A tyrosine on a β-strand is the most distinctive feature of this site: a broad aromatic ring ending in a hydroxyl, so it can both pack and hydrogen-bond. It belongs to FliL, a flagellar protein, here from Alteromonadaceae.

Target, FliL: MLKGFLLVSVAVWLLATPELGHAQDEATRPTYAYVGLEPDIVTNYAGDNSNKLGYVRVTIEMMVADPSKILSIEHHMPLLRATAIEVFGAQPEDKIRSLTGREDIRRLLLQKFKDIMKRETGEDVIENIIFTKYLRQGG

Numbered along this chain, the tyrosine is Y34. The strands around it offer greasy side chains (M63, I130), the small polar T132 and the acidic E61. Basic residues R102, K133 and R136 lie elsewhere in the site, and the loop from R29 to Y32 adds a proline and another aromatic ring. The binder is a 66-residue minibinder with three helices.

Starting binder: MSKDEKGFEKFLKRILKQYKENKDYDKDDVLYTFLQASQMAKKHPGYFLKIFKKYAKEFIKILKKQ

In silico complex, binder last:
């Protein structure tokens, strides 16, 4: 029900929005690059079934507003990766399994990535993150 | 078309190719990626909306599959 509502809502928005009248955007457009956090994050979580461990496999893409900062992100990749593993490893199963929990985790991780880059480089370089693959097994 | 348009378009093309060629994904993954891309189009209307609409059909096709 919720997933169908979200899909319909985006479809209605697409149909309702005109494509005209945006010439001013060219002068102020943000430049974006997308950097993958490689390799995929694979980590355990404790499932409701005490005989089995659950696994989650997540592909994370980082959206960077300034492409000149890509080398800085790549330099700190081990720290960002370790943080992602820590965040997912701390999540309860019901949060990992739900759509709202997945969004909560994304927002938490985004904030931690922003904090790391600000601490390490003096500026917030990561605009957003996207989970493009999010596979669960067990639990 | 500017270089920043290519960045967002390049990402959408790449992720759609991965979803088409790799069956190692959940419909929820495709839906979430689609929603995140739509939020980008909302935050940055103009070129990003144009690019998003160009590829939206492919996302919807994948989501309609059983």
């Amino acid at each position: 029900m919720l997933k169908g509502f979200l899909l319909v809502s985006v479809a209605v928005w697409l149909l309702a929005t005109p494509e005209l009248g945006h010439a001013q955007d060219e002068a102020t457009r943000p430049t974006y690059a997308y950097v993958g956090l490689e390799p995929d994050i694979v980590t355990n979580y404790a499932g409701d079934n005490s005989n089995k461990l659950g696994y989650v496999r997540v592909t994370i893409e980082m959206m960077v507003a300034d492409p000149s900062k890509i080398l800085s992100i790549e330099h700190h990749m081990p720290l960002l990766r370790a943080t992602a593993i820590e965040v997912f490893g701390a999540q309860p199963e019901d949060k990992i399994r739900s759509l709202t929990g997945r969004e909560d985790i994304r927002r938490l991780l985004l904030q931690k990535f922003k904090d790391i880059m600000k601490r390490e480089t003096g500026e917030d370089v990561i605009e957003n993150i996207i989970f493009t693959k999010y596979l669960r097994q067990g639990g | 078309m500017s270089k920043d348009e290519k960045g967002f378009e390049k990402f959408l093309k790449r992720i759609l190719k991965q979803y088409k060629e790799n069956k190692d994904y959940d419909k929820d993954d495709v839906l979430y990626t689609f929603l995140q891309a739509s939020q980008m189009a909302k935050k940055h209307p103009g070129y990003f909306l144009k690019i998003f609409k160009k590829y939206a059909k492919e996302f919807i096709k994948i989501l309609k599959k059983q």

All structures and binding effects described here are calculated; none has been measured. The starting design has no dependable predicted pose, so its contacts cannot be read. It is the first current lead, and each mutant is compared with the lead of its moment.

The first mutant is H44R/F52Y, with one swap in the loop before helix 3 and one within that helix. For H44R/F52Y, the predicted strength of binding shrinks, and the starting design stays the lead. Neither protein docks dependably in the model, so the contacts offer no explanation.

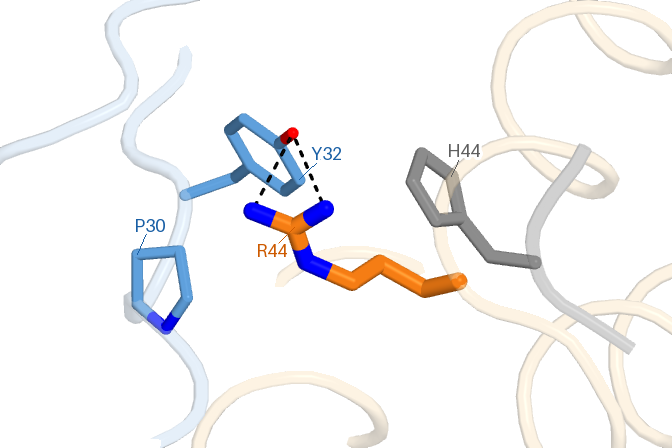
The H44R swap in close-up, with the old side chain gray, the new one orange and target residues P30 and Y32 blue. Only one of the repeated predictions is pictured each time, with dashes for its possible hydrogen bonds; the discussion ignores those that don't recur across predictions.

Next comes T33V/Q36H/Q39E, all on helix 2. Predicted affinity for the target rises greatly relative to the lead, and all three swaps are carried forward. A dependable pose now appears. Binder V33 packs against target T132, while H36 hydrogen-bonds to Y34 and packs over Y34, M63 and I130. E39 has no steady contact. Histidine plausibly suits this patch because its ring is both aromatic and polar, but the three swaps arrive together and none can be credited alone.

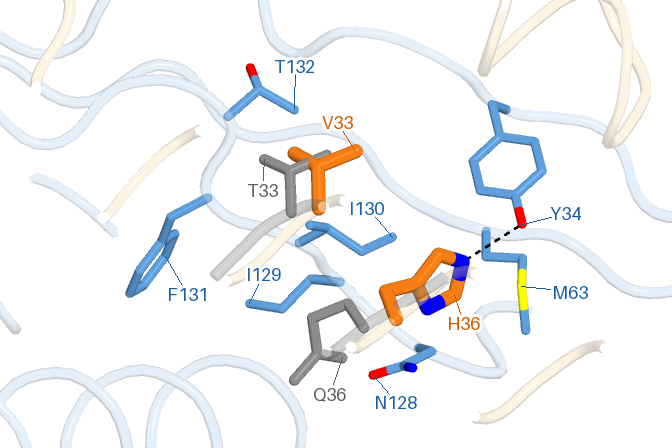
Binder swaps Q36H and T33V beside target residues Y34, M63, I130 and T132.

The F11L/D29L/F48W mutant changes helices 1, 2 and 3 at once. It shows greatly reduced predicted binding, and the lead stands. In the lead, F11 packs on target Y34, E61 and T132; D29 forms a salt bridge with R102, packs on T132, K133 and Y134, and hydrogen-bonds to the backbone of Y134; F48 packs on P30 and Y32. The mutant has no dependable pose. Leucine cannot replace the charge of D29, a likely part of the loss, though the swaps are not separated.

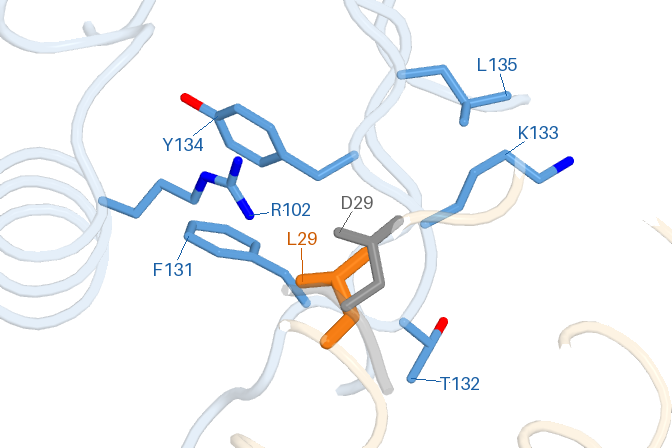
Binder swap D29L beside target residues R102, T132, K133 and Y134.

G7Y places a large aromatic side chain in the loop before helix 1. For this mutant, the predicted strength of binding persists, with no real change, and the lead is kept. G7 pairs backbone to backbone with target Y32; Y7 instead packs on T31, Y32, A33 and P67. Binder D4 gains a salt bridge with R29 and packing on T31, but K6 leaves A33 and I70, and F48 leaves P30. The new contacts probably offset the lost ones.

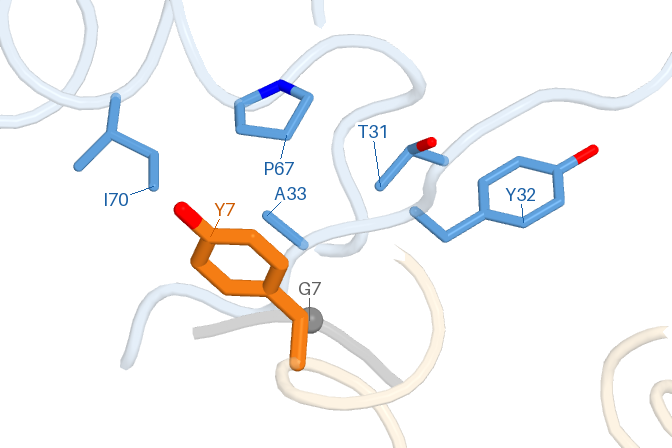
Binder swap G7Y beside target residues T31, Y32, A33 and P67.

H36V tests the helix 2 histidine by itself. Its predicted affinity falls far below that of the lead, which remains in place. The lead's H36 hydrogen-bonds to target Y34 and packs on Y34, M63 and I130; with valine the model finds no dependable pose. Valine is greasy but can neither hydrogen-bond through its side chain nor offer an aromatic ring, which probably explains the loss.

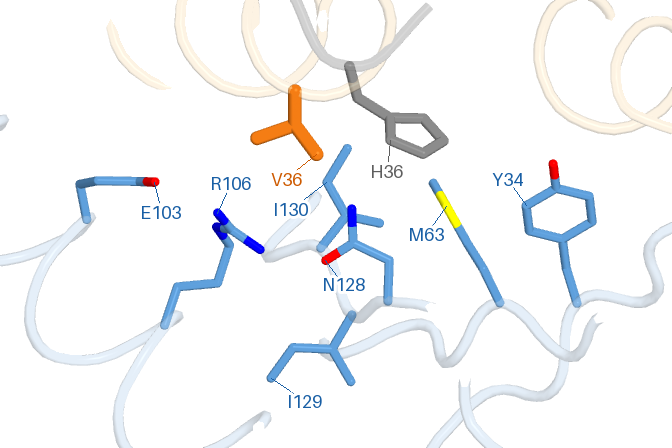
Binder swap H36V beside target residues Y34, M63 and I130.

Y25W/V33F enlarges two side chains, one in the loop before helix 2 and one on that helix. The mutant shows much weaker predicted binding, and neither swap is kept. W25 grazes target L135 just as Y25 does, whereas F33 loses V33's packing on T132. Binder D24 gains packing on L135 and L31 on target L6, while F48 leaves P30. Phenylalanine may be too bulky for valine's place, but the contacts alone do not account for so large a drop.

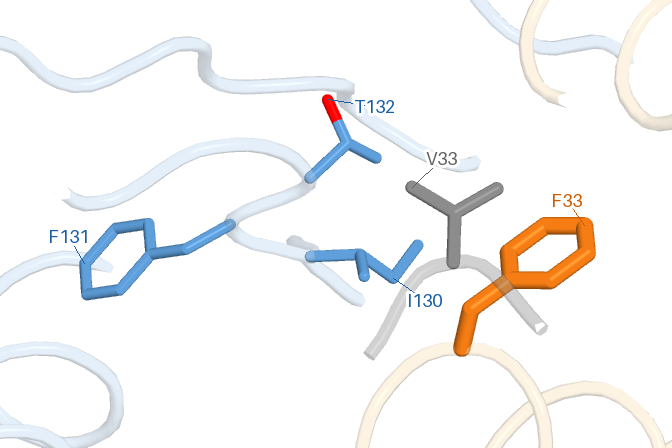
Binder swap V33F beside target residues I130, F131 and T132.

R14F trades a basic side chain on helix 1 for an aromatic one. For this mutant, the predicted strength of binding grows, and F14 enters the lead. R14 forms a salt bridge with target E61, which F14 only grazes. Binder K6 takes over that salt bridge, giving up its packing on A33 and I70, while E5 packs on P67 and L35 on target L6. The charge of E61 is still answered, which may be why losing the arginine costs nothing.

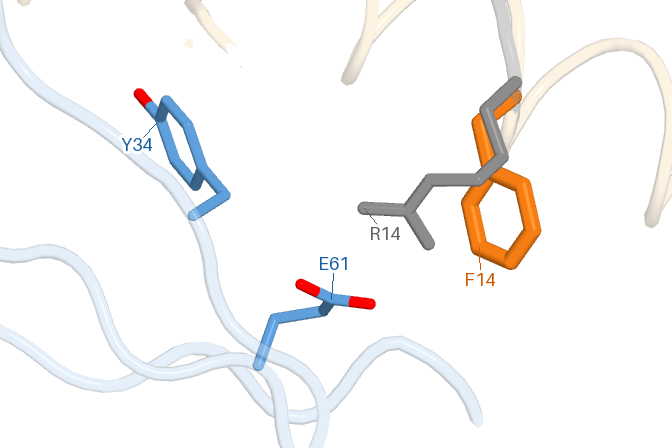
Binder swap R14F beside target residues Y34 and E61.

H36Q/K53Q alters helices 2 and 3. Predicted affinity falls far below the lead's, and the lead is unchanged. Where H36 engages Y34, M63 and I130, Q36 hydrogen-bonds to target E103 and keeps only the packing on I130. Q53 merely grazes L14, on which K53 packs. Binder F11 gains I130, and D29 leaves T132. Glutamine can hydrogen-bond but has no ring to set against Y34, a plausible cause, though K53Q may contribute.

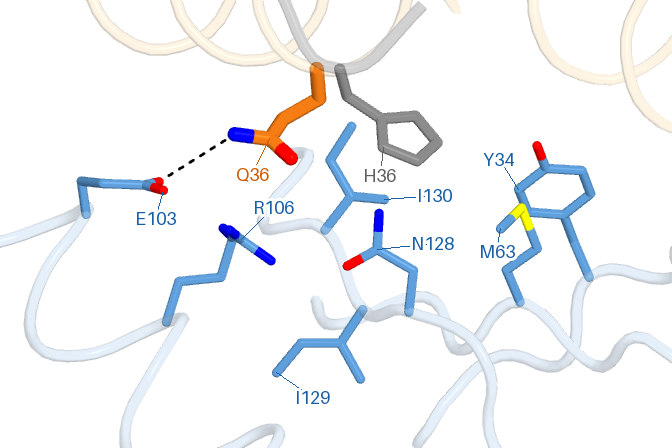
Binder swap H36Q beside target residues Y34, M63, E103 and I130.

Q18K/K64E/Q66K redistributes charge on helices 1 and 3 and in the tail. This mutant shows greatly reduced predicted binding and is set aside. None of the three original residues has a steady contact with the target, and the mutant has no dependable pose. The contacts do not explain the result.

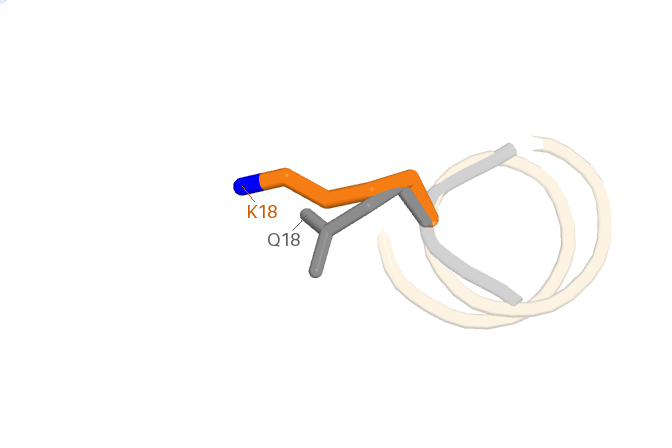
Binder swap Q18K, with the mutant laid onto the earlier design's pose and no target residue close enough to be drawn.

F48Y/K64E makes two changes on helix 3. For this mutant, the predicted strength of binding grows, and both swaps join the lead. F48 packs on target P30 and Y32; Y48 packs on R29 and Y32 and hydrogen-bonds to the backbone of P30 and Y32. Residue 64 has no steady contact before or after, while K53 gains a hydrogen bond to the backbone of T17. Tyrosine's added hydroxyl may help, but K64E is not tested apart from it.

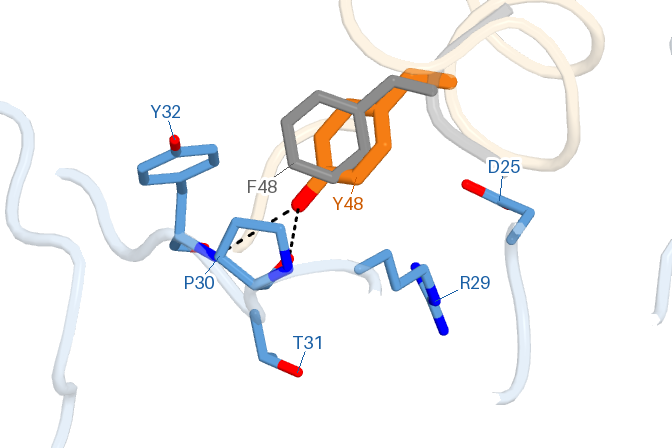
Binder swap F48Y beside target residues R29, P30 and Y32.

G7Y now meets the new lead. This time its predicted affinity falls far below the lead's, and G7 stays. In this lead G7 only grazes target Y32 and Y34, and Y7 finds no steady contact. The pose shifts: binder E5 gains a salt bridge with R29 but leaves I70, and K6 loses both its backbone pairing with Y34 and its packing there. The bulk of tyrosine may disturb the loop that holds K6 in place.

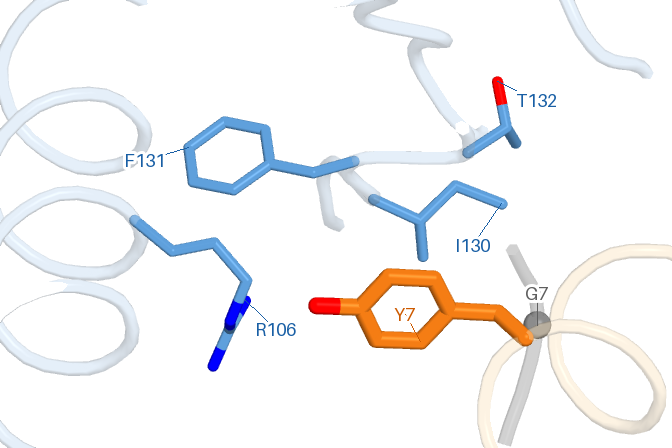
Binder swap G7Y, with the old binder laid onto the new pose, beside target residues R106, I130, F131 and T132.

F11H/I15V/L31A trims or polarizes greasy side chains on helices 1 and 2. The mutant shows reduced predicted binding, and the lead persists. H11 still packs on target Y34 and E61 but loses T132. V15 keeps I15's packing on T132, and A31 grazes target L7 as L31 does. Binder Y19 gains packing on T132, while H44 leaves Y32. Histidine is more polar than phenylalanine, which may weaken the packing, but the swaps are not separated.

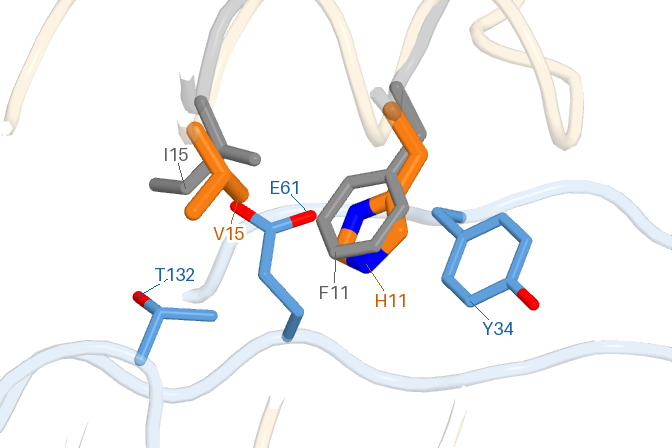
Binder swaps F11H and I15V beside target residues Y34, E61 and T132.

F14R/L35K/K53Q touches all three helices. For this mutant, the predicted strength of binding shrinks, and the lead holds its place. R14 forms a salt bridge with target E61, but K6 loses its own, along with its packing on Y34, and gains I70. K35, like L35, has no steady contact. Q53 loses K53's hydrogen bonds to the backbone of L15 and T17 and its packing on L15. As the pose shifts, E5 leaves I70 and binder Y32 engages R106. One salt bridge to E61 seems merely to replace another, while the contacts of K53 vanish.

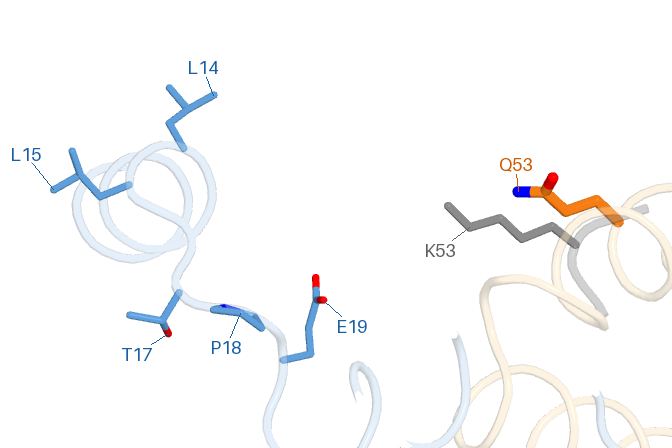
Binder swap K53Q beside target residues L14, L15 and T17.

K3L/H44Y changes two loop positions. Predicted affinity drops far below the lead's, so neither swap is carried forward. K3 has no steady contact, while H44 packs on target P30 and Y32. The mutant has no dependable pose. Tyrosine is aromatic too, so the contacts do not show why it should fail here, or whether K3L is responsible.

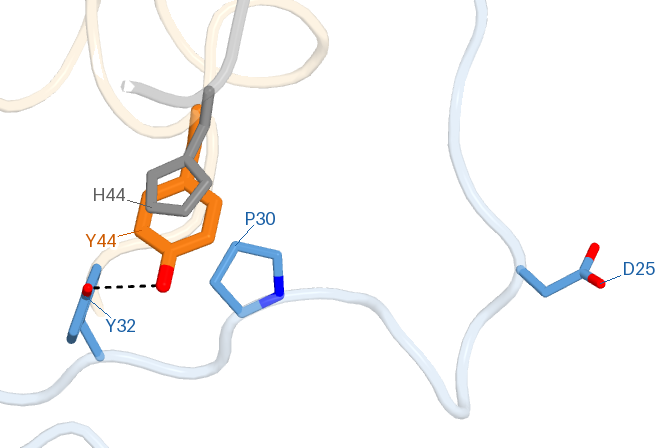
Binder swap H44Y beside target residues D25, P30 and Y32.

N22E/S38A adds an acid in the loop after helix 1 and removes a hydroxyl from helix 2. The mutant shows essentially unchanged predicted binding, and the lead is retained. E22 forms a salt bridge with target K133, which N22 only grazes; A38 loses S38's slight touch on L14. In a shifted pose, binder Y47 gains P30, P45 leaves L20, and Y48 loses its hydrogen bonds to the backbone of P30 and Y32. The added charge pairing may offset these losses.

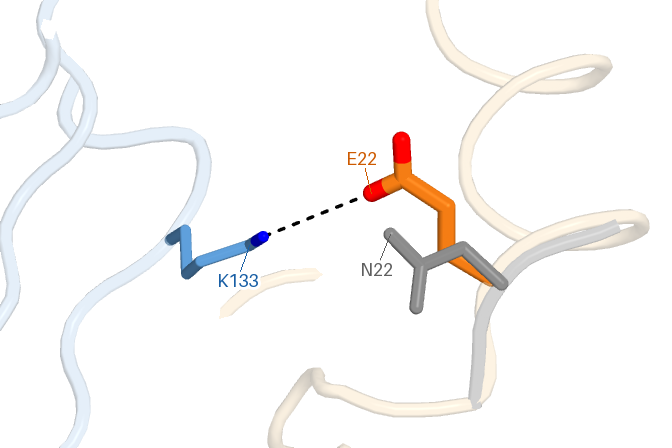
Binder swap N22E beside target residue K133.

G46D puts an acid at the start of helix 3. For this mutant, the predicted strength of binding persists at about the same level, and G46 stays. G46 grazes target L20 and D25; D46 grazes H22 instead. Binder Y47 gains P30, but Y48 again loses its backbone hydrogen bonds and L49 leaves T17. The contacts do not explain why these losses carry no predicted cost.

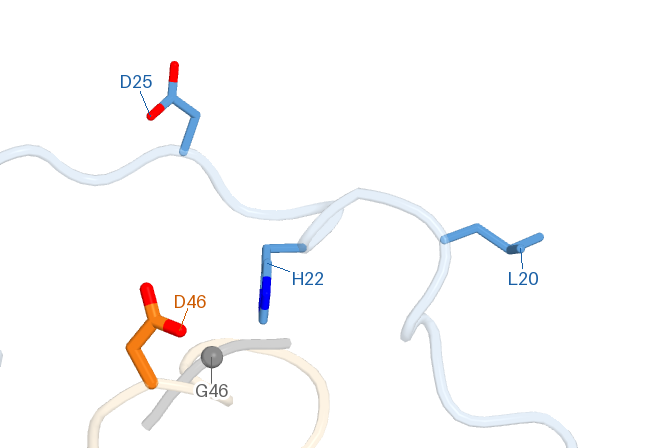
Binder swap G46D beside target residues L20, H22 and D25.

The best design overall is therefore the lead formed by F48Y/K64E, which also carries T33V, Q36H, Q39E and R14F. Its predicted binding is far better than that of the starting design, and its modelled pose is dependable.

Final binder: MSKDEKGFEKFLKFILKQYKENKDYDKDDVLYVFLHASEMAKKHPGYYLKIFKKYAKEFIKILEKQ

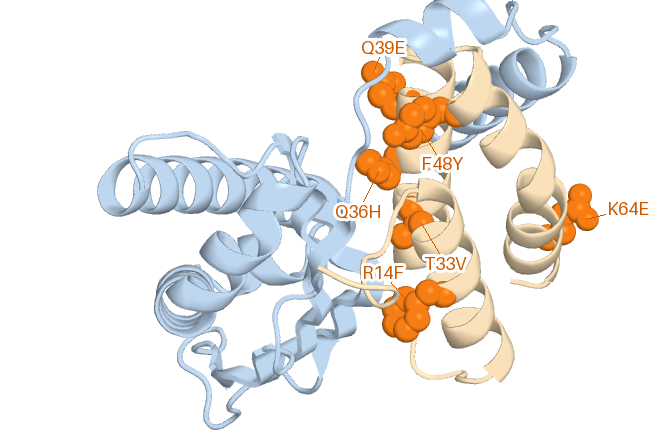
The whole final complex, with the target pale blue, the binder pale orange and the side chains that differ from the start shown as orange spheres.

What the predictions favor is a binder built around target Y34. Position 36 matters most clearly: histidine packs and hydrogen-bonds there, valine alone brings a large predicted loss, and glutamine fares badly alongside K53Q. Nearby, the predictions favor phenylalanine at 11, since leucine and histidine both appear only in weaker mutants, and valine rather than phenylalanine at 33, though other swaps accompany each of these.

Charge should answer charge. An acid at 29 faces R102, and a base should reach E61. K6 can fill that second role, leaving 14 free for phenylalanine. An acid at 22 can pair with K133, but brings no predicted gain with S38A.

Along the loop from R29 to Y32, position 48 wants an aromatic side chain. Tyrosine is the better-supported choice, though its hydrogen bonds can disappear without predicted cost, and tryptophan appears only in a failing group. Histidine at 44 and lysine at 53 are best kept, since their replacements appear only in weaker mutants, always in company. Glycine at 7 is the safer choice: tyrosine there is neutral in one lead and strongly unfavorable in a later one. Above all, avoid replacing H36 with a side chain that cannot both pack and hydrogen-bond, and avoid leaving E61 or R102 without an opposite charge.